The target was a serine/threonine protein phosphatase from Enterobacteriaceae, possibly a single domain of it.

Target sequence: MELIRYADINSDLYRHIWVVGDIHGCYSLLLTRLAQLNFSPDTDLLISTGDNIDRGKENLETLRLLNTSWFISVVGNHEAMALDAFETQDGNFWYINGGYWYDSVTEKDRQEPLNYY

Starting antibody Fv, with heavy (HC) and light (LC) chains each numbered sequentially: VH: QVQLQQSGPRLVRPSQTLSLTCAISGDSINNDNAYSSWIRQSPSRGLEWLGRTLALPFVPNDYAVSVKSRITVNPDTSRNQFTLQLNSVTPEDTALYYCARTIIEKVGLGPRRSYYWGQGTLVTVSS VL: QSALTQPASVSGSPGQSITISCTGTSSDIGKYNYVNWYQQHPDKAPKVLLYEVSKRPSGVSSRFSGSKSGNTASLTISGLQAEDQADYHCSSYTDNRPYVFGGGTKLTVL

Backbone model:
């Protein structure tokens, strides 16, 4: 697994740049907050500090944000555990730390969101 | 390959509702990285953006102030299309109407935009 | 009346470079980098030449370039060709009026 250590963001490309932390699968709450901010996906950027998955109930929906043009994220501990589980074919550490929800998604949907990293 | 096909009447009577349809091929109306818009063009006003819709539930439609009280832009998921409805038209609404679609892709960490336009529909508002 | 000011017409000879200006205010062109340029041939839909001031969509010639300084955006066409004869429009995104257009510029190639 190869991760980008850092990236330069050209702030001149965006009207507003917002930062969020520890989403943990709370997709619907995030969208409610974005609506309250009048977030505009065509001109604004949302940066997550990582830990977008596990613990909450909407983990797949949250990971699918990575395929959007307006959301980027640092890889947090929970995302690193998920990526490692796929690389090693051993998900036990991730499962114990909140990765259990992955067993309830369809086979097609299991890999798609992590391909966005 | 993304293509937009416009349809709708070319003559509408004053006070009626103008309705136009834009069918999408090569992409889904539910693509949440895409924006669907209507633009019109007339000799007196040039190009005029009218409004847009997105597939994202938290983003309200956005409309030009000049038509905001009379306009609706709606997606139609079952037919993979989007529509323009403009109420209470007058002869000043006579124009060439275009539908357009912008798709935004993440390339690396920055956006790449692709633009698609319909061929245009000349609508005359006259009795 | 258009919110952005463009010259009504410009002309040039084949092989020359020409520049078309698009002037707005600090609240439209000056504030953000969301200026688009469009080429429109007679009886055709507009075609996006540039977005975000200077970026070219796939398939657009590198002869088209863009820049912005203060409240003025510029489209430059280098190596002018007969097929460049068309109308050119600019647009900008703003906080209050998303997607405002300029009045258009007719380019004549002599």
């Amino acid at each position: 697994m190869e991760l980008i250590r850092y990236a330069d963001i050209n702030s001149d490309l965006y009207r507003h740049i917002w930062v969020v932390g520890d989403i943990h699968g709370c997709y619907s709450l995030l969208l409610t907050r974005l609506a309250q901010l009048n977030f505009s996906p065509d001109t604004d950027l949302l940066i997550s500090t990582g830990d977008n998955i596990d613990r909450g109930k909407e983990n797949l929906e949250t990971l699918r944000l990575l395929n959007t043009s307006w959301f980027i994220s640092v890889v947090g501990n929970h995302e690193a555990m998920a990526l490692d589980a796929f690389e090693t074919q051993d998900g036990n550490f991730w499962y114990i730390n909140g990765g259990y929800w992955y067993d309830s998604v369809t086979e097609k949907d299991r890999q798609e969101p992590l391909n966005y990293y | 390959q993304v293509q937009l096909q416009q349809s709708g009447p070319r003559l509408v009577r004053p006070s009626q509702t103008l309705s136009l349809t834009c069918a999408i091929s090569g992409d889904s109306i539910n693509n949440d990285n895409a924006y669907s818009s209507w633009i019109r063009q007339s000799p007196s006003r040039g190009l005029e953006w009218l409004g847009r819709t997105l597939a994202l539930p938290f983003v309200p439609n956005d409309y030009a102030v000049s038509v905001k009280s009379r306009i609706t832009v709606n997606p139609d998921t079952s037919r993979n299309q989007f529509t323009l409805q403009l109420n209470s038209v007058t002869p000043e609404d006579t124009a060439l109407y275009y539908c357009a679609r912008t798709i935004i892709e993440k390339v690396g960490l920055g956006p790449r935009r692709s633009y698609y336009w319909g061929q245009g529909t000349l609508v005359t508002v006259s009795s | 009346q258009s919110a952005l000011t463009q010259p009504a017409s410009v002309s040039g000879s084949p092989g020359q470079s020409i520049t078309i200006s698009c002037t707005g205010t600090s609240s439209d062109i000056g504030k953000y980098n969301y200026v688009n340029w469009y080429q429109q041939h007679p009886d055709k839909a507009p075609k996006v030449l540039l977005y975000e001031v200077s970026k070219r969509p796939s398939g657009v010639s590198s002869r088209f370039s863009g820049s912005k300084s203060g409240n003025t955006a510029s489209l430059t066409i280098s190596g002018l060709q007969a097929e460049d004869q068309a109308d050119y429009h600019c647009s900008s995104y703003t906080d209050n009026r998303p997607y405002v257009f300029g009045g258009g510029t007719k380019l004549t190639v002599l």

All structures and changes in binding were predictions, not measurements.

The first candidate changed LC tyrosine 34 to phenylalanine in CDR-L1. It was predicted to bind more tightly than the starting design and became the current lead. The tyrosine had hydrogen-bonded to the backbone of target Leu13 and Thr43. Phenylalanine gave up those bonds, stayed against Thr43 and added contact with target Tyr14 and Arg15, suggesting that a well-seated ring mattered more here than a hydroxyl.

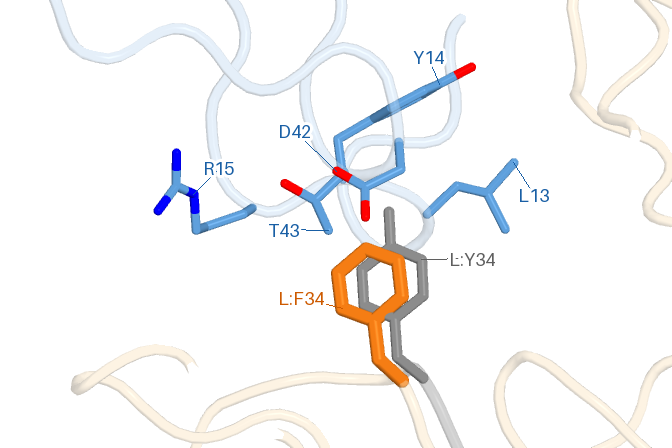
LC tyrosine 34 (gray) to phenylalanine (orange), with target Leu13, Tyr14, Arg15 and Thr43 in blue. Each close-up shows one of several predicted models, with close polar atoms joined by dashes; the text counts only contacts that most of the models share.

The second candidate changed LC glutamate 52 to tyrosine in CDR-L2. This reinforced the modelled interaction, and the mutation was carried forward. Glutamate had only grazed target Leu13, whereas tyrosine rested against it, and HC Pro111 also settled onto target Leu13 and Tyr14. An aromatic ring probably covered the nonpolar leucine better than a carboxylate could.

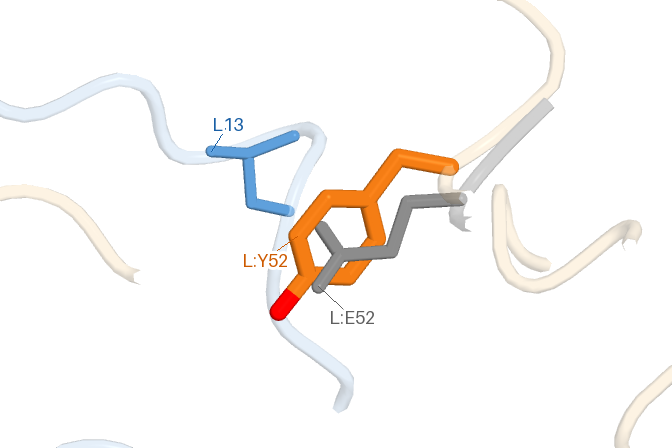
LC glutamate 52 to tyrosine, beside target Leu13.

For the mutation of LC tyrosine 32 to glutamate in CDR-L1, predicted affinity fell relative to the current lead. Glutamate kept the tyrosine's contact with target Arg15 and formed a salt bridge to it, as did LC Asp95, while HC Ile104 lost its backbone hydrogen bond to target Ser69. The new charge pairs may not have repaid the cost of shedding water and losing the ring.

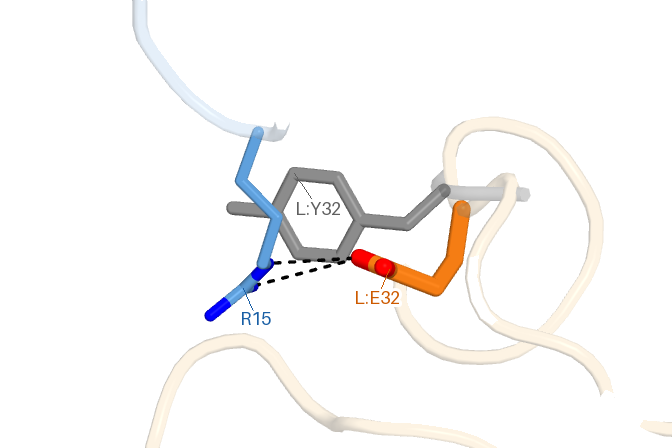
LC tyrosine 32 to glutamate, beside target Arg15.

After mutation of LC tyrosine 93 to aspartate in CDR-L3, computed binding remained comparable, and the current lead stood. The tyrosine had touched target Arg15 and Thr43 and hydrogen-bonded to the arginine. Aspartate lost these contacts and put a negative charge near target Asp42. A new hydrogen bond from the LC Thr94 backbone to target Arg15 may have compensated.

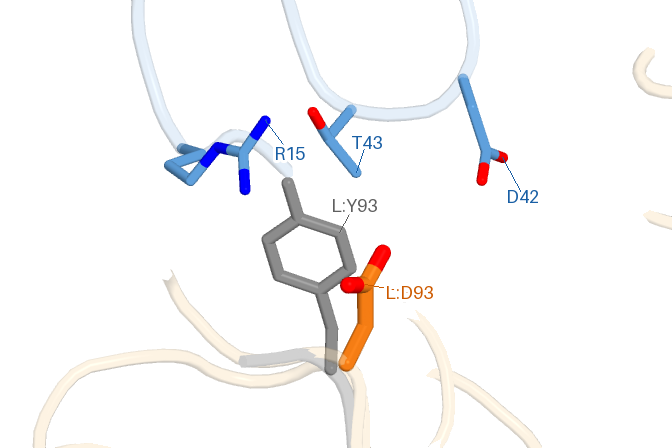
LC tyrosine 93 to aspartate, with target Arg15, Asp42 and Thr43.

The next candidate combined HC lysine 106 to histidine in CDR-H3 with LC phenylalanine 34 to glutamine. The model estimated that the pair greatly diminished binding, and neither was kept. Lysine had hydrogen-bonded to the backbone of target Leu66, Thr68 and Phe71 and lain against Ser69 and Ile72; histidine reached only Ser69. Glutamine bonded to the target Leu13 backbone but lost all the ring's packing, and HC Leu109 came away from target Ile9 and Ile72. Both the lysine's reach and the ring's nonpolar surface plausibly mattered, but their effects could not be separated.

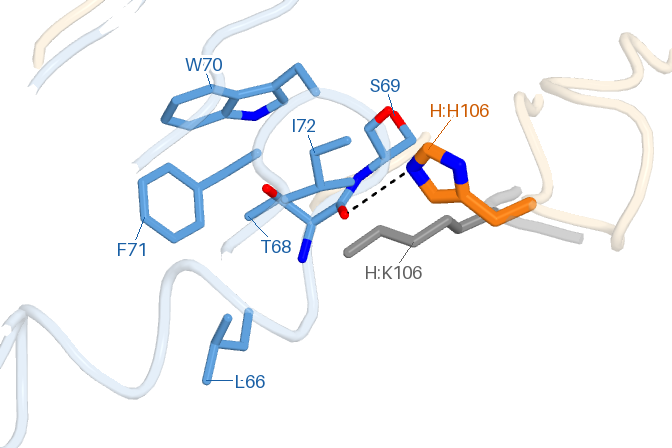
HC lysine 106 to histidine, with target Leu66, Thr68, Ser69, Phe71 and Ile72.

The candidate changing LC tyrosine 52 to valine was predicted to bind less tightly than the current lead, so tyrosine stayed. Valine still touched target Leu13, but LC Phe34 no longer did. Since glutamate had also fared worse than tyrosine, this position seemed to need a broad side chain, not merely a nonpolar one.

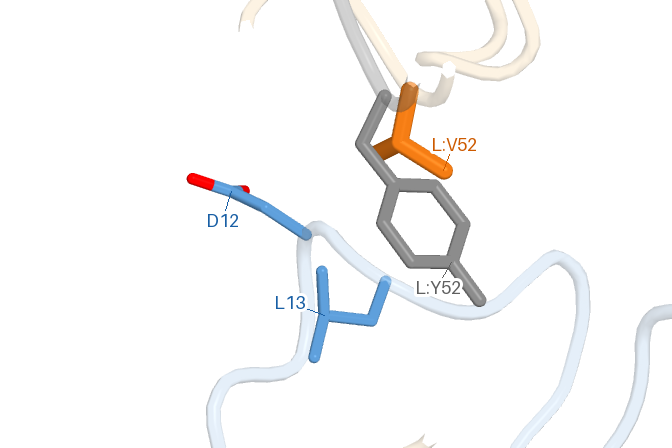
LC tyrosine 52 to valine, near target Asp12 and Leu13.

Changing HC tyrosine 35 to histidine in CDR-H1 left the modelled interaction undisturbed and was not adopted. Tyrosine had lain against target Pro41 and Asp42 and hydrogen-bonded to their backbone. The smaller ring retained only the packing with Asp42, so those bonds apparently contributed little overall.

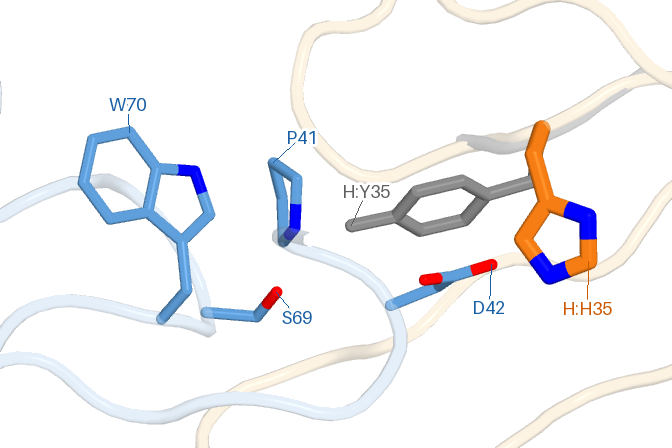
HC tyrosine 35 to histidine, near target Pro41 and Asp42.

For HC asparagine 33 to histidine, also in CDR-H1, predicted affinity stayed level with the current lead, which was retained. Histidine preserved the contact with target Thr68 but not the asparagine's hydrogen bonds to the backbone of target Asn67 and Ser69. HC Lys106 gained contact with target Thr68, while other HC contacts with target Pro41 and Ser69 lapsed. The contacts did not explain why these losses cost so little.

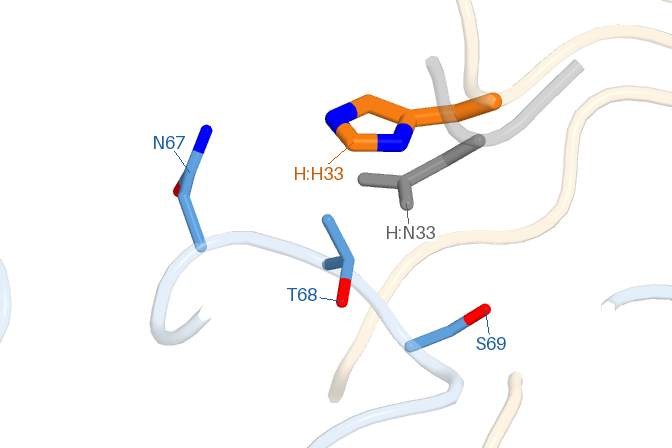
HC asparagine 33 to histidine, with target Asn67, Thr68 and Ser69.

Another candidate paired HC leucine 54 to tyrosine in CDR-H2 with LC tyrosine 93 to leucine. Computed binding improved, and it became the current lead. HC Leu54 had made no lasting contact, but the longer tyrosine hydrogen-bonded to target Ser40 and lay against Pro41 and Asp42. Nearby, HC Tyr35 left target Pro41 and traded its backbone bonds for one to the Asp42 side chain. LC Leu93 kept contact with target Thr43 but released Arg15. This candidate alone could not assign the gain to either mutation.

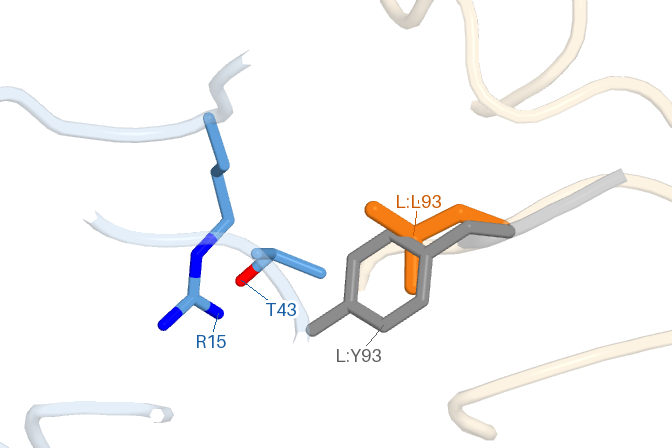
LC tyrosine 93 to leucine, with target Arg15 and Thr43.

HC isoleucine 104 to tyrosine in CDR-H3 came together with LC asparagine 33 to histidine in CDR-L1. The model estimated that they diminished binding, and both were set aside. The bulkier tyrosine kept the backbone hydrogen bond to target Ser69 but leaned on Pro41 instead of Asp42 and Ser69, and HC Tyr35 lost its bond to target Asp42. Histidine still touched target Asp12 but no longer bonded to its backbone. Either mutation could have been responsible.

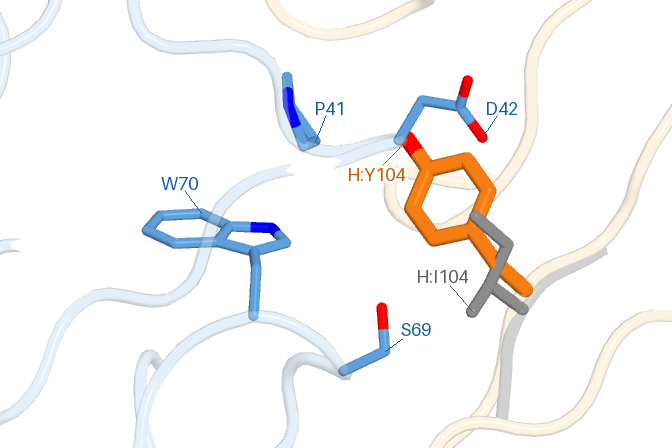
HC isoleucine 104 to tyrosine, with target Pro41, Asp42 and Ser69.

A candidate carrying HC tyrosine 54 to aspartate and, in CDR-H3, HC glycine 110 to methionine was predicted to bind less tightly than the current lead and was dropped. Aspartate lost the tyrosine's hold on target Ser40, Pro41 and Asp42. Methionine reached target Leu13, where glycine had only brushed Tyr14, but HC Lys106 parted from target Ile72 and HC Ile104 lost its bond to target Ser69. An acid probably suited the area around Asp42 poorly, though replacing a flexible glycine may also have strained CDR-H3.

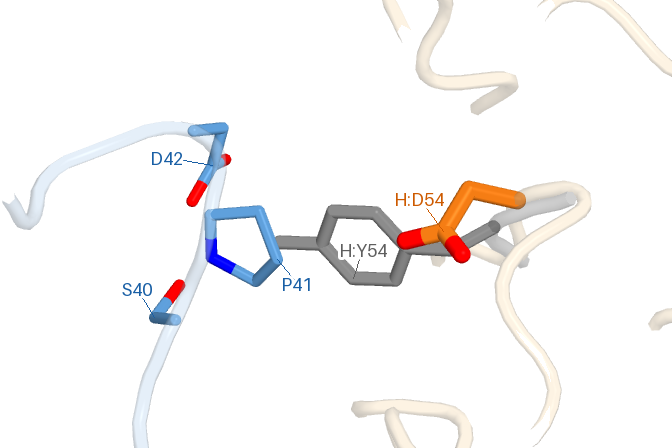
HC tyrosine 54 to aspartate, with target Ser40, Pro41 and Asp42.

After reversion of LC leucine 93 to tyrosine, computed binding remained comparable, so leucine stayed. Tyrosine kept the contact with target Thr43 and recovered its packing and hydrogen bond with Arg15, to no evident benefit. This pointed to HC Tyr54 as the source of the earlier paired gain.

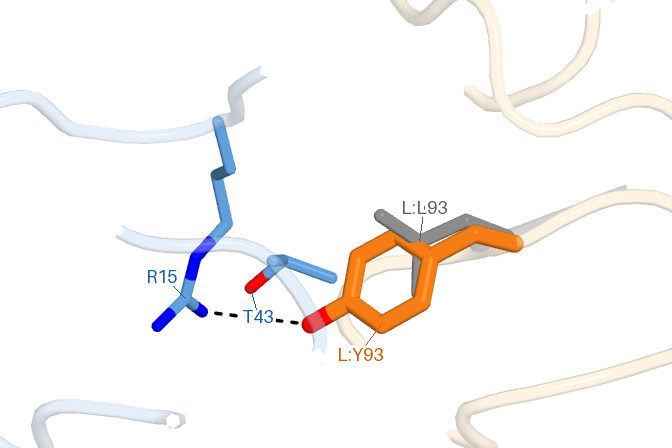
LC leucine 93 to tyrosine, with target Arg15 and Thr43.

With LC tyrosine 99 changed to histidine in CDR-L3, the modelled interaction was essentially undisturbed, and the current lead stood. The tyrosine's hydrogen bond to target Asp42 disappeared, as did that between HC Tyr54 and target Ser40, and the shorter histidine found no stable partner. Neither bond seemed essential, perhaps because water could replace them.

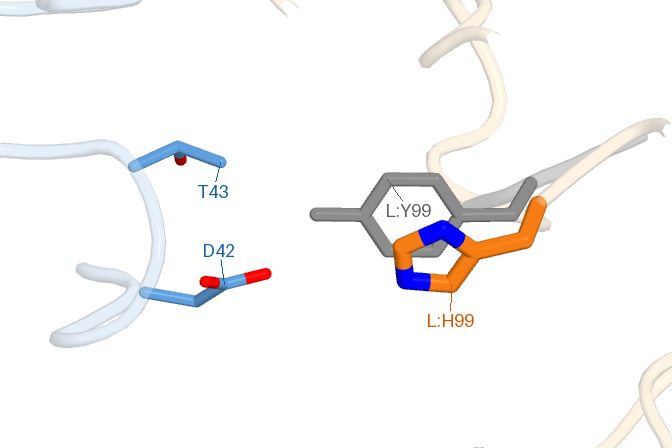
LC tyrosine 99 to histidine, near target Asp42 and Thr43.

For HC leucine 56 to tryptophan in CDR-H2, predicted affinity stayed level, and leucine was retained. Both side chains touched target Trp70, but the larger ring exchanged contact with target Pro41 for Leu65 and Thr68, apparently an even trade.

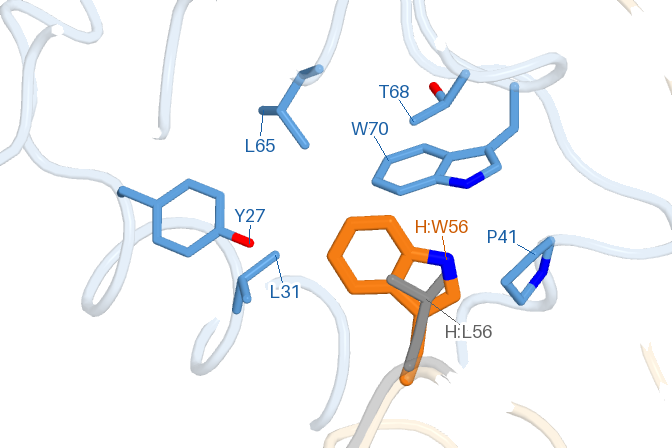
HC leucine 56 to tryptophan, with target Pro41, Leu65, Thr68 and Trp70.

The best design overall was the ninth candidate, carrying LC tyrosine 34 to phenylalanine, LC glutamate 52 to tyrosine, LC tyrosine 93 to leucine and HC leucine 54 to tyrosine. Its predicted binding was far better than that of the starting design, with moderate confidence in the modelled interface.

Final sequence: VH: QVQLQQSGPRLVRPSQTLSLTCAISGDSINNDNAYSSWIRQSPSRGLEWLGRTYALPFVPNDYAVSVKSRITVNPDTSRNQFTLQLNSVTPEDTALYYCARTIIEKVGLGPRRSYYWGQGTLVTVSS VL: QSALTQPASVSGSPGQSITISCTGTSSDIGKYNFVNWYQQHPDKAPKVLLYYVSKRPSGVSSRFSGSKSGNTASLTISGLQAEDQADYHCSSLTDNRPYVFGGGTKLTVL

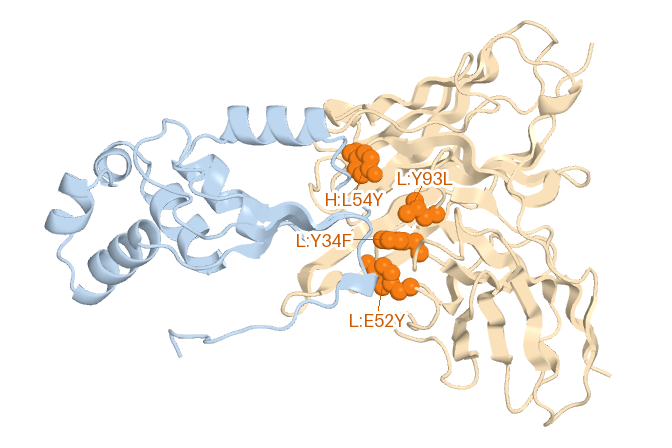
The whole final complex, with the target in pale blue, the binder in pale orange and side chains differing from the start as orange spheres.

The predictions favored aromatic rings on two target patches: LC Phe34 and LC Tyr52 around target Leu13, and HC Tyr54 over target Pro41 and Asp42. They also favored keeping LC Tyr32 against target Arg15. Paired mutations gave less certain support for the long, positive HC Lys106 against the target backbone, the branched HC Ile104, the flexible HC Gly110 and the hydrogen-bonding LC Asn33. HC Phe58 and HC Leu109 covered nonpolar target surface, and HC Arg52 and HC Arg113 formed salt bridges with target Asp42, but none of these was varied. HC positions 33, 35 and 56 and LC positions 93 and 99 tolerated the substitutions tried. The predictions argued against a small or acidic side chain at LC 52, an acid at LC 32 and, more tentatively, an acid at HC 54 or glutamine at LC 34. On the whole, they favored close aromatic packing over additional hydrogen bonds or salt bridges.